# Reviewing a nanobody against a Kineosporia SMI1/KNR4 family protein

Target sequence: MPDQQPLTVEEWQAFLTEFSRRVLTSPEQTVDRFDPTTELGFVTVPRFSPEVLEKSWLGSDPCSESDIAAAEARLGRALPSRFRNFYLVSNGWTDAGRYGEDVWPIEKIDWLRNADPELVEVWLEVYDEDEATILKTSLLIGYADGGAGDYWLLKPPSTDTDSEWTAYQWGPGSAGDPEPYENFAVLMSEYFDEVVVEG

Starting nanobody, numbered sequentially along the chain: QVQLVETGGGLVQAGGSLRLSCATSGFTFNILIGGWYRQAPGKERELVASIHSDGRIKYADSVKGRFTISRDNAKNTISLEMNSLKPDDTAVYYCNILEFGLLSKRNWGQGTQVTVSS

Structure prediction before any mutation:
């Protein structure tokens, strides 16, 4: 079985190949998509595009080292190894989480305070300092499309170390604080582990 | 089209009570956080009370124990019961909601005046 905490480009390639196989062969092959032009406000469509099914790949083309360097310059910070090595295999990922979260292309990721400033502003006004620190300092890397409210966050350590960043899954519309995971690879493994391959 | 309509403001004697109500409409998604803010002349707008969709409530220290925020999802209203009013509570009170969606969006009412006489 592929390593559930991939670090290297090779480990990520193996993990994501198996991830794609599990998800693409899962029982759920349709989704409801918001569509204000219909009487019901949604339409049921195939979950996967023909291109995804043909390629057996939930991701896209890899980033180059220069793509990563440009993103790090824009963000003002070097990305942790497990996370950056993911992008060397795939520039984003579709259906990364159990609630339909995508991992965004590297060009789209941004600090939560920049990406959703009004959410951060209100949260800082009404919640405790510990939660405020997570929201103020975390990178938004993914989101469940269609308003499900599940954000994927990476919080850099408070000290400048080579350690991985703590990952969070957070539904602002549901009870509870952001749920922590040791790093990005562990967060990715949650849905991977749930999608059991039938024998 | 999002609309917020505040009602219930007015003039009241110190020690008295008022109930503010915010009728909300035109949202695509459920309200994530509803709240009441106030702004007295010459001061910055400040949070008075908030209520989250998960039931969590926060009050400003200056109103805790005297004010109660509530929401009625069936009527799409957010209310503020204000008891033991003091002259320092005099301000324009604004309803504010954070609508959850693809990009979260704050919406403000036009405000209702509360004046507490000594």
């Amino acid at each position: 079985m592929p390593d559930q905490q991939p670090l290297t480009v090779e480990e990520w390639q193996a993990f994501l190949t198996e991830f794609s196989r599990r998800v693409l062969t899962s029982p759920e092959q349709t989704v409801d998509r918001f569509d204000p032009t219909t009487e019901l406000g949604f339409v049921t469509v195939p979950r996967f595009s023909p291109e995804v099914l043909e390629k057996s790949w939930l991701g896209s083309d890899p980033c180059s080292e220069s793509d990563i360097a440009a993103a790090e310059a824009r963000l003002g910070r070097a990305l942790p190894s497990r996370f950056r090595n993911f992008y060397l295999v795939s520039n984003g990922w579709t259906d990364a989480g159990r609630y339909g979260e995508d991992v965004w292309p590297i060009e789209k990721i941004d600090w939560l305070r920049n990406a959703d400033p009004e959410l951060v502003e209100v949260w800082l006004e009404v919640y405790d300092e510990d939660e405020a620190t997570i929201l103020k300092t975390s990178l938004l890397i993914g989101y469940a499309d269609g308003g499900a409210g599940d954000y994927w966050l990476l919080k850099p350590p408070s000290t400048d170390t080579d350690s991985e960043w703590t990952a969070y899954q957070w539904g602002p519309g549901s009870a509870g604080d952001p749920e922590p995971y040791e790093n990005f690879a562990v967060l990715m493994s949650e849905y991977f582990d749930e999608v059991v391959v039938e024998g | 089209q999002v609309q917020l309509v505040e009602t219930g403001g007015g003039l009241v004697q110190a020690g008295g009570s008022l109930r503010l109500s915010c009728a909300t409409s035109g949202f695509t998604f459920n309200i994530l956080i509803g709240g009441w803010y106030r702004q007295a002349p010459g001061k910055e707008r400040e949070l008075v009370a908030s209520i989250h969709s998960d039931g969590r409530i926060k009050y400003a220290d200056s109103v805790k124990g005297r004010f109660t925020i509530s929401r009625d999802n069936a009527k799409n209203t957010i209310s503020l019961e204000m008891n033991s009013l003091k002259p320092d509570d005099t301000a324009v009170y604004y309803c504010n909601i954070l609508e959850f969606g693809l990009l979260s969006k704050r919406n403000w009412g036009q405000g209702t005046q509360v004046t507490v006489s000594s």

The site combines an acidic helix (E118, L119, E121, V122, E125, V126) with nearby Y127, Y143 and the region around P172. The binder's CDR3 meets the helix and Y143, while CDR2 reaches Y127 and P172 to A175. Nothing here has been made or assayed; all structures and binding effects are predictions. Each variant is compared with the current lead, initially the starting nanobody.

## E99Q, F100H and R106Q

Binder E99 has no steady contact, F100 rests against target A148 and P172, and R106 forms salt bridges with E121 and E125. Once these replacements are introduced, the predicted interaction weakens sharply. No reliable pose emerges. Losing the positive charge is a plausible cause, but is not isolated.

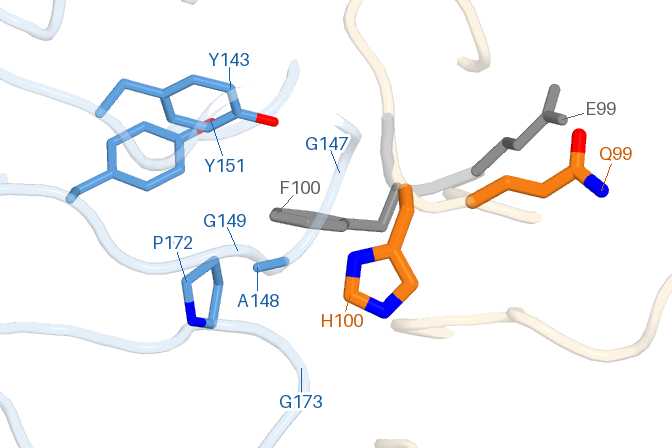
F100H and E99Q overlaid on the earlier pose near target Y143, A148 and P172, with old side chains gray, new ones orange and target residues blue. Dashes in these pictures mark polar contacts in a single prediction; a bond that most other predictions lack is treated as absent in the text.

## R106W

Besides its salt bridges, binder R106 lies against target E118 and V122. The R106W variant is predicted to bind far worse, and its placement is uncertain. Tryptophan offers bulk but no charge, which probably suits this acidic helix poorly.

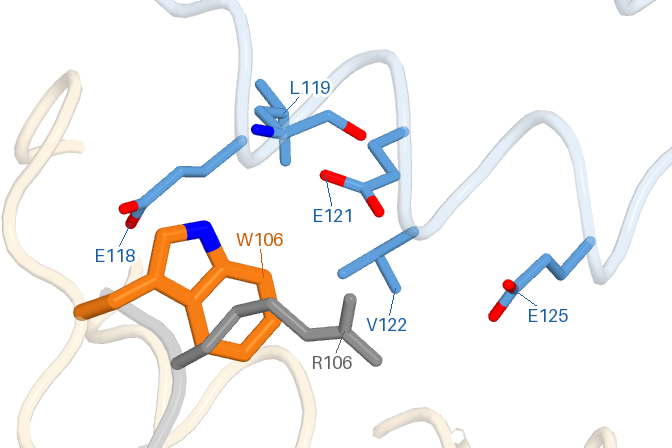
R106W beside target E118, E121, V122 and E125.

## S104F

Binder S104 hydrogen-bonds to target D116 and touches L119. The computed outcome of S104F is a large loss, with no dependable pose. Phenylalanine lacks the hydroxyl and may also crowd the site.

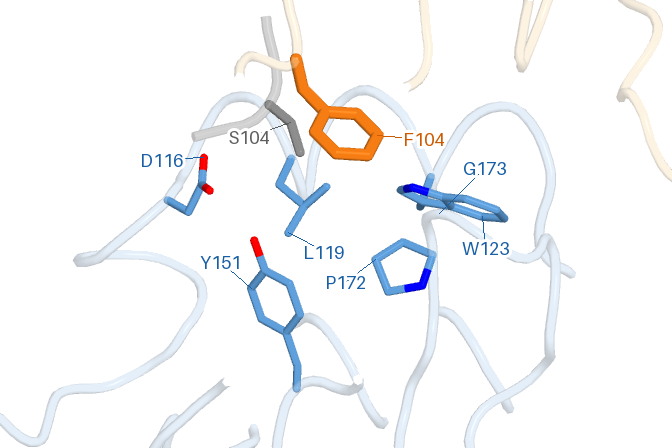
S104F near target D116 and L119.

## S53Y and S104A

Binder S53 hydrogen-bonds to the target's G173 backbone, and S104 to D116. These replacements render the binder much less potent in the prediction, leaving its position unresolved. Alanine is unlikely to crowd anything, so the missing hydroxyl may matter, though the larger Y53 could be responsible.

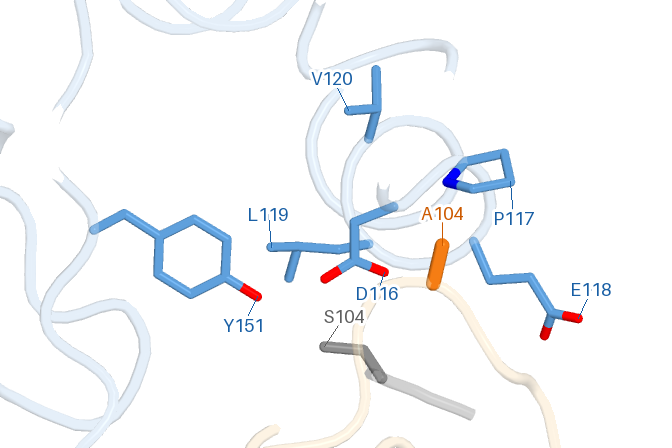
S104A overlaid on the earlier pose near target D116 and L119.

## S50V, F100L and K105R

Binder S50 contacts target V126, F100 meets A148 and P172, and K105 only grazes E118. What this combination does to predicted binding is weaken it. Without a trustworthy pose, the cause stays open.

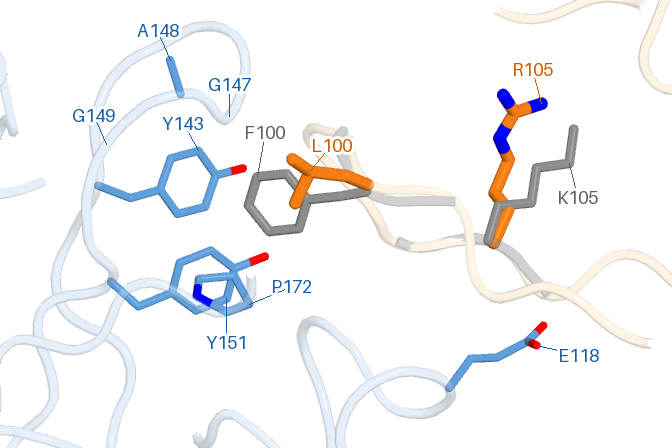
F100L and K105R with target E118, A148 and P172.

## I33V, H52N and R106Q

Binder I33 touches target V122, H52 hydrogen-bonds to Y127 and the P172 backbone, and R106 pairs with the helix glutamates. With these replacements, the modelled interaction weakens greatly and no pose is convincing. Arginine's removal is again a suspect.

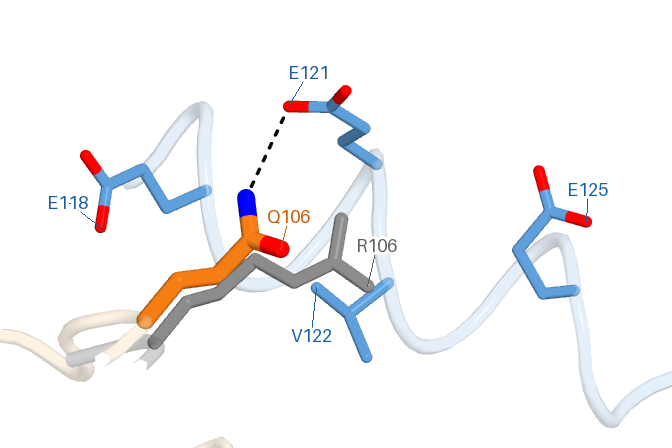
R106Q facing target E118, E121 and E125.

## D54N, G101S and L103F

Binder D54 lies against target A175, the G101 backbone hydrogen-bonds to Y143, and L103 brushes A115 and D116. This variant probably binds far worse, and the model cannot place it reliably. Added bulk might distort CDR3, but no replacement is isolated.

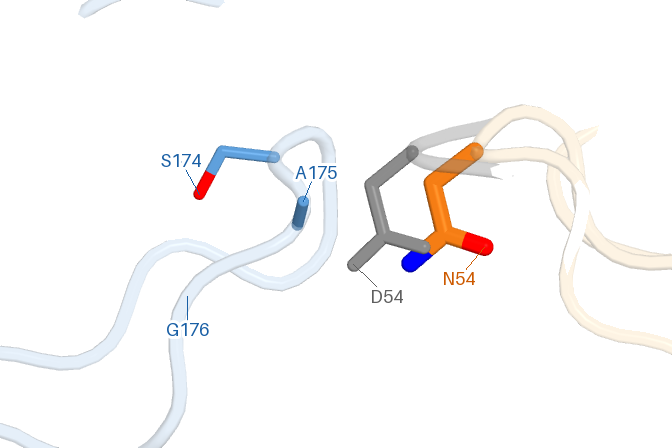
D54N near target S174, A175 and G176.

## H52D

Binder H52 sits against target Y127, hydrogen-bonding to it and to the P172 backbone. The predicted outcome of H52D is an improvement, and it becomes the current lead.

D52 keeps the Y127 contacts but drops the P172 bond. A carboxylate may be a better acceptor for the tyrosine hydroxyl. Elsewhere, binder I33 reaches V126, F100 trades A148 for Y143, and G101 loses its Y143 bond.

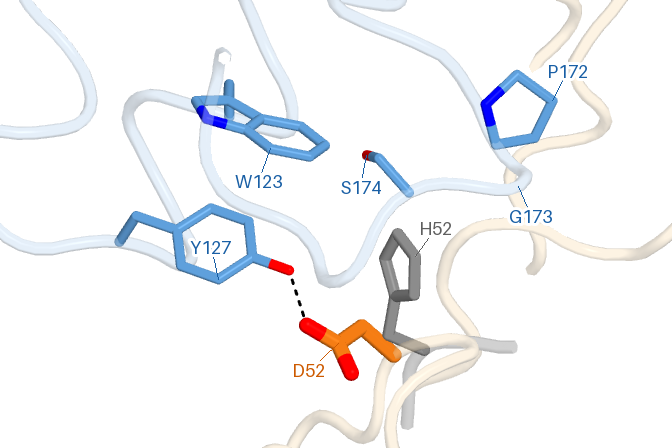
H52D with target Y127 and P172.

## D54N and L103P

In the current lead, binder D54 touches target A175 and hydrogen-bonds to the G176 backbone, while L103 rests on D116. The pair renders the binder far more potent by prediction, and both are carried forward.

N54 now bonds to the G173 backbone, and P103 stays on D116. Binder S53 gains a bond to the P172 backbone and L102 reaches Y151, while S104 leaves L119. Asparagine can donate to backbone carbonyls, and proline may stiffen CDR3. Since D54N also appeared in a losing combination, its own share is unclear.

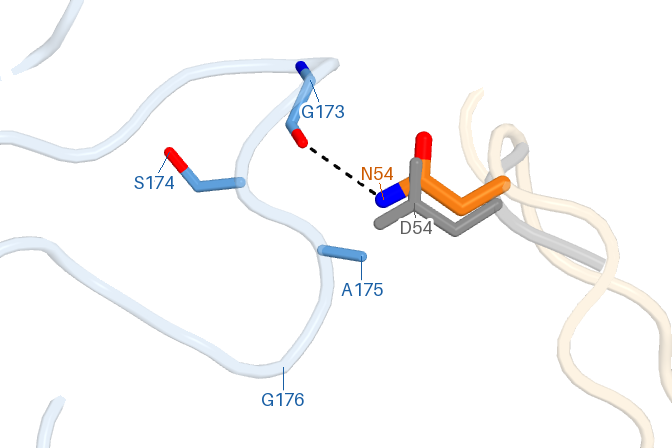
D54N beside target G173 to G176.

## N30G and F100H

Binder N30 touches target P172, and F100 now nestles among Y143, Y151, W170 and P172. The expected effect on binding is to weaken it severely, with no settled pose. Either a looser CDR1 or the smaller ring could be responsible.

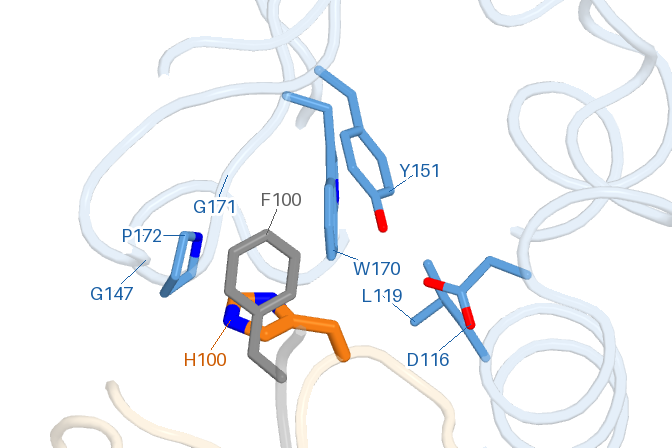
F100H overlaid on the earlier pose near target Y151, W170 and P172.

## R56S, F100W and L102F

Binder R56 lies on target Y127 and pairs with E131, F100 occupies its largely aromatic niche, and L102 contacts target W104, Y143 and Y151. After these replacements, the predicted interaction persists about unaltered, so the current lead stays.

S56 loses steady contact, W100 touches G147 instead, and F102 meets target W104, A115, L140 and Y143. The new packing may offset the losses.

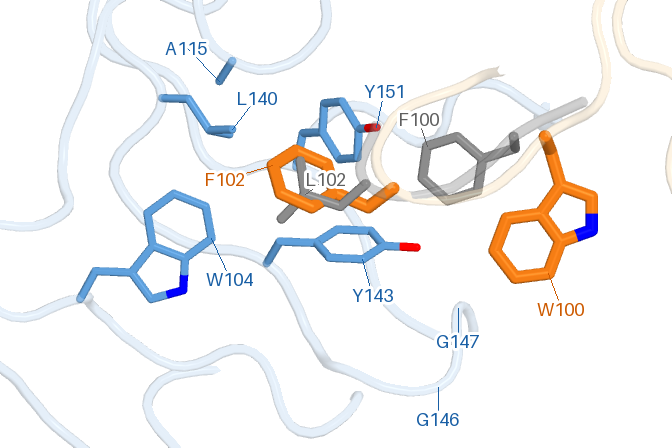
L102F and F100W with target W104, L140, Y143 and G147.

## I33V

Binder I33 contacts target V122, W123 and V126. The I33V variant probably binds about equally and is not adopted. Valine gives up V126 but keeps the others, and binder L98 gains W123, so the shorter hydrophobic side chain seems sufficient.

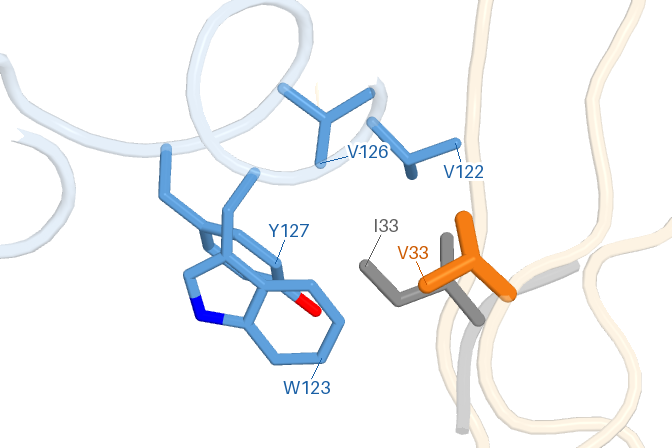
I33V against target V122, W123 and V126.

## F100L, P103N and R106Q

Binder F100 contacts the target's aromatic residues and P172, P103 rests on D116, and R106 pairs with E121 and E125. The computed outcome is a heavy loss.

L100 touches only A148 and P172, and N103 hardly reaches the target. Q106 hydrogen-bonds to E121, but the salt bridges are gone, as are the bonds from binder S53 and N54. Lost charge and aromatic packing may both contribute.

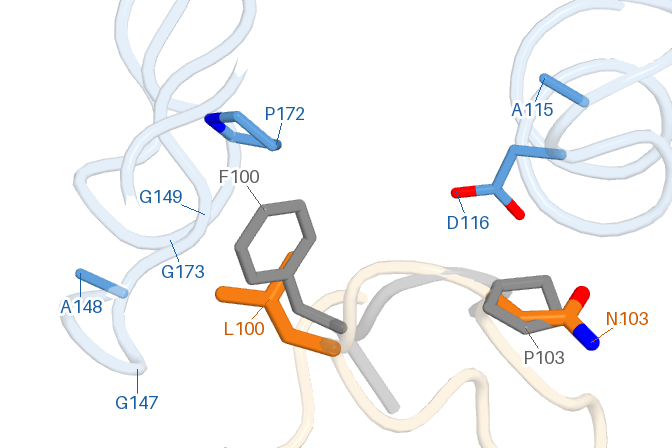
F100L and P103N near target D116, A148 and P172.

## F29L and L98P

Binder F29 touches target G147, and L98 covers E118, L119 and V122. These replacements leave the binder much less potent in the model, without a credible pose. Proline may disrupt the base of CDR3 and its packing on the helix, though F29L could contribute.

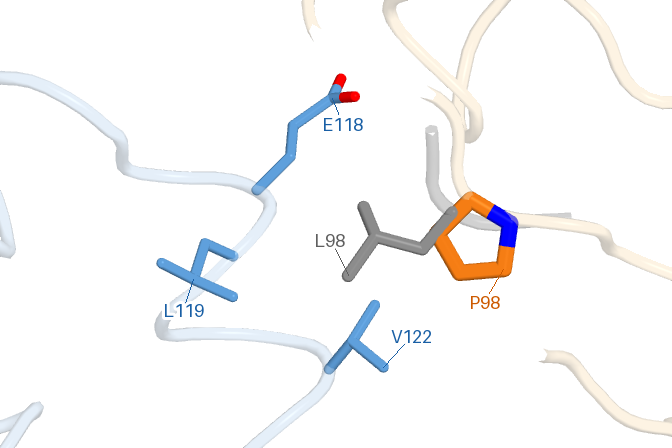
L98P overlaid on the earlier pose near target E118, L119 and V122.

## I33V, E99Q and F100H

Binder I33 meets target V122, W123 and V126, E99 has no steady partner, and F100 contacts Y143, Y151, W170 and P172. What the combination does to predicted binding is strengthen it, and all three enter the current lead.

V33 keeps V122 and W123, and Q99 remains free. H100 fits against Y143, G149 and Y151, hydrogen-bonding to Y151 as binder G101 loses its bond there. Binder S53 switches to the G173 backbone, and N54 gains S174 and A175.

A polar ring may suit these tyrosines, and Q99 removes a negative charge facing an acidic target. Neither is isolated, and the earlier losses containing F100H may reflect R106Q or N30G instead.

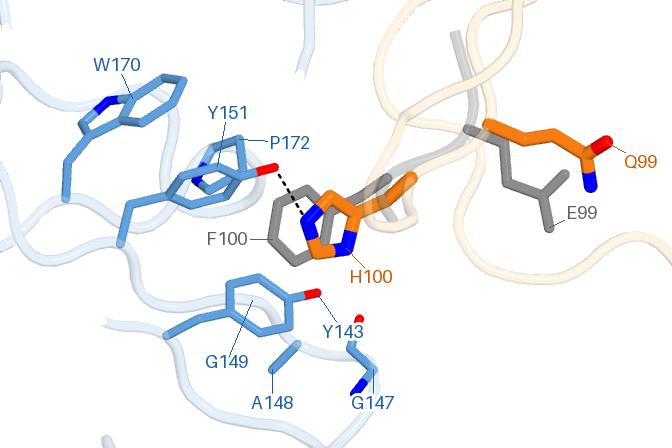
F100H and E99Q with target Y143, G149 and Y151.

## T28I and G34S

Neither binder T28 nor G34 touches the target steadily. Once both are replaced, the modelled interaction is essentially unchanged, and the current lead stands. The new residues also stay clear. Binder H100 gains P172, while S53 loses its G173 bond and R56 its E131 salt bridge.

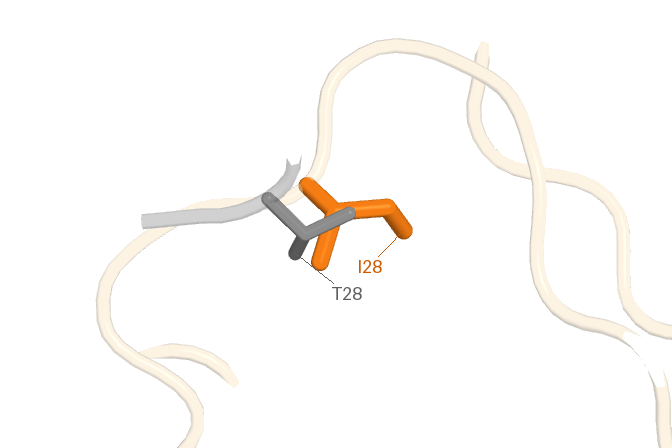
T28I, with no target residue close enough to draw.

## N30G

Binder N30 now only skims target G147. The N30G variant is predicted to bind far worse and is set aside. G30 has no steady contact and the pose shifts, separating binder N54 from S174 and A175, and H100 from its packing on Y151. N30's slight contact cannot explain this; glycine may loosen CDR1.

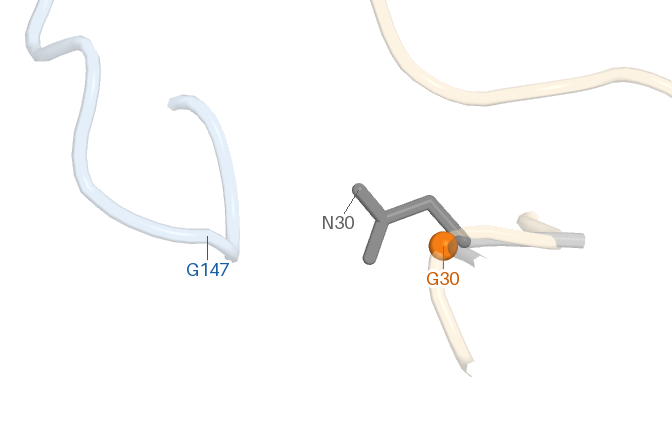
N30G near target G147.

## The resulting design

The best design carries I33V, H52D, D54N, E99Q, F100H and L103P. It is predicted to bind far better than the start, with a confidently modelled interface.

Final sequence: QVQLVETGGGLVQAGGSLRLSCATSGFTFNILVGGWYRQAPGKERELVASIDSNGRIKYADSVKGRFTISRDNAKNTISLEMNSLKPDDTAVYYCNILQHGLPSKRNWGQGTQVTVSS

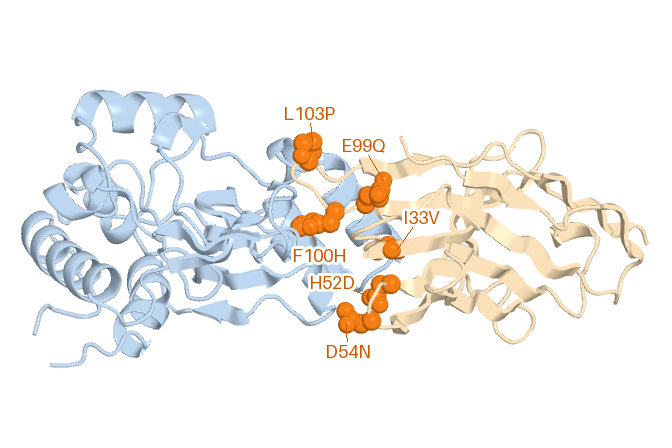
The final complex, with the target pale blue, the binder pale orange and side chains differing from the start as orange spheres.

## What this target wants

Along the helix, the predictions favor binder R106 opposite target E121 and E125, a small hydroxyl at binder 104 for D116, and hydrophobic side chains at binder 33 and 98 over V122 and W123. In CDR2, they favor D52 against target Y127, with small polar residues at 53 and 54 for the backbone around G173. Near target Y143 and Y151, they favor a ring at binder 100 and a hydrophobe at 102. The support for N54, Q99, H100 and P103 comes only from combinations.

The clearest replacements to avoid, each predicted to be very costly alone, are R106W, S104F and N30G. Every variant lacking R106 fares much worse in the model, and leucine at 100 and proline at 98 appear only in losing combinations.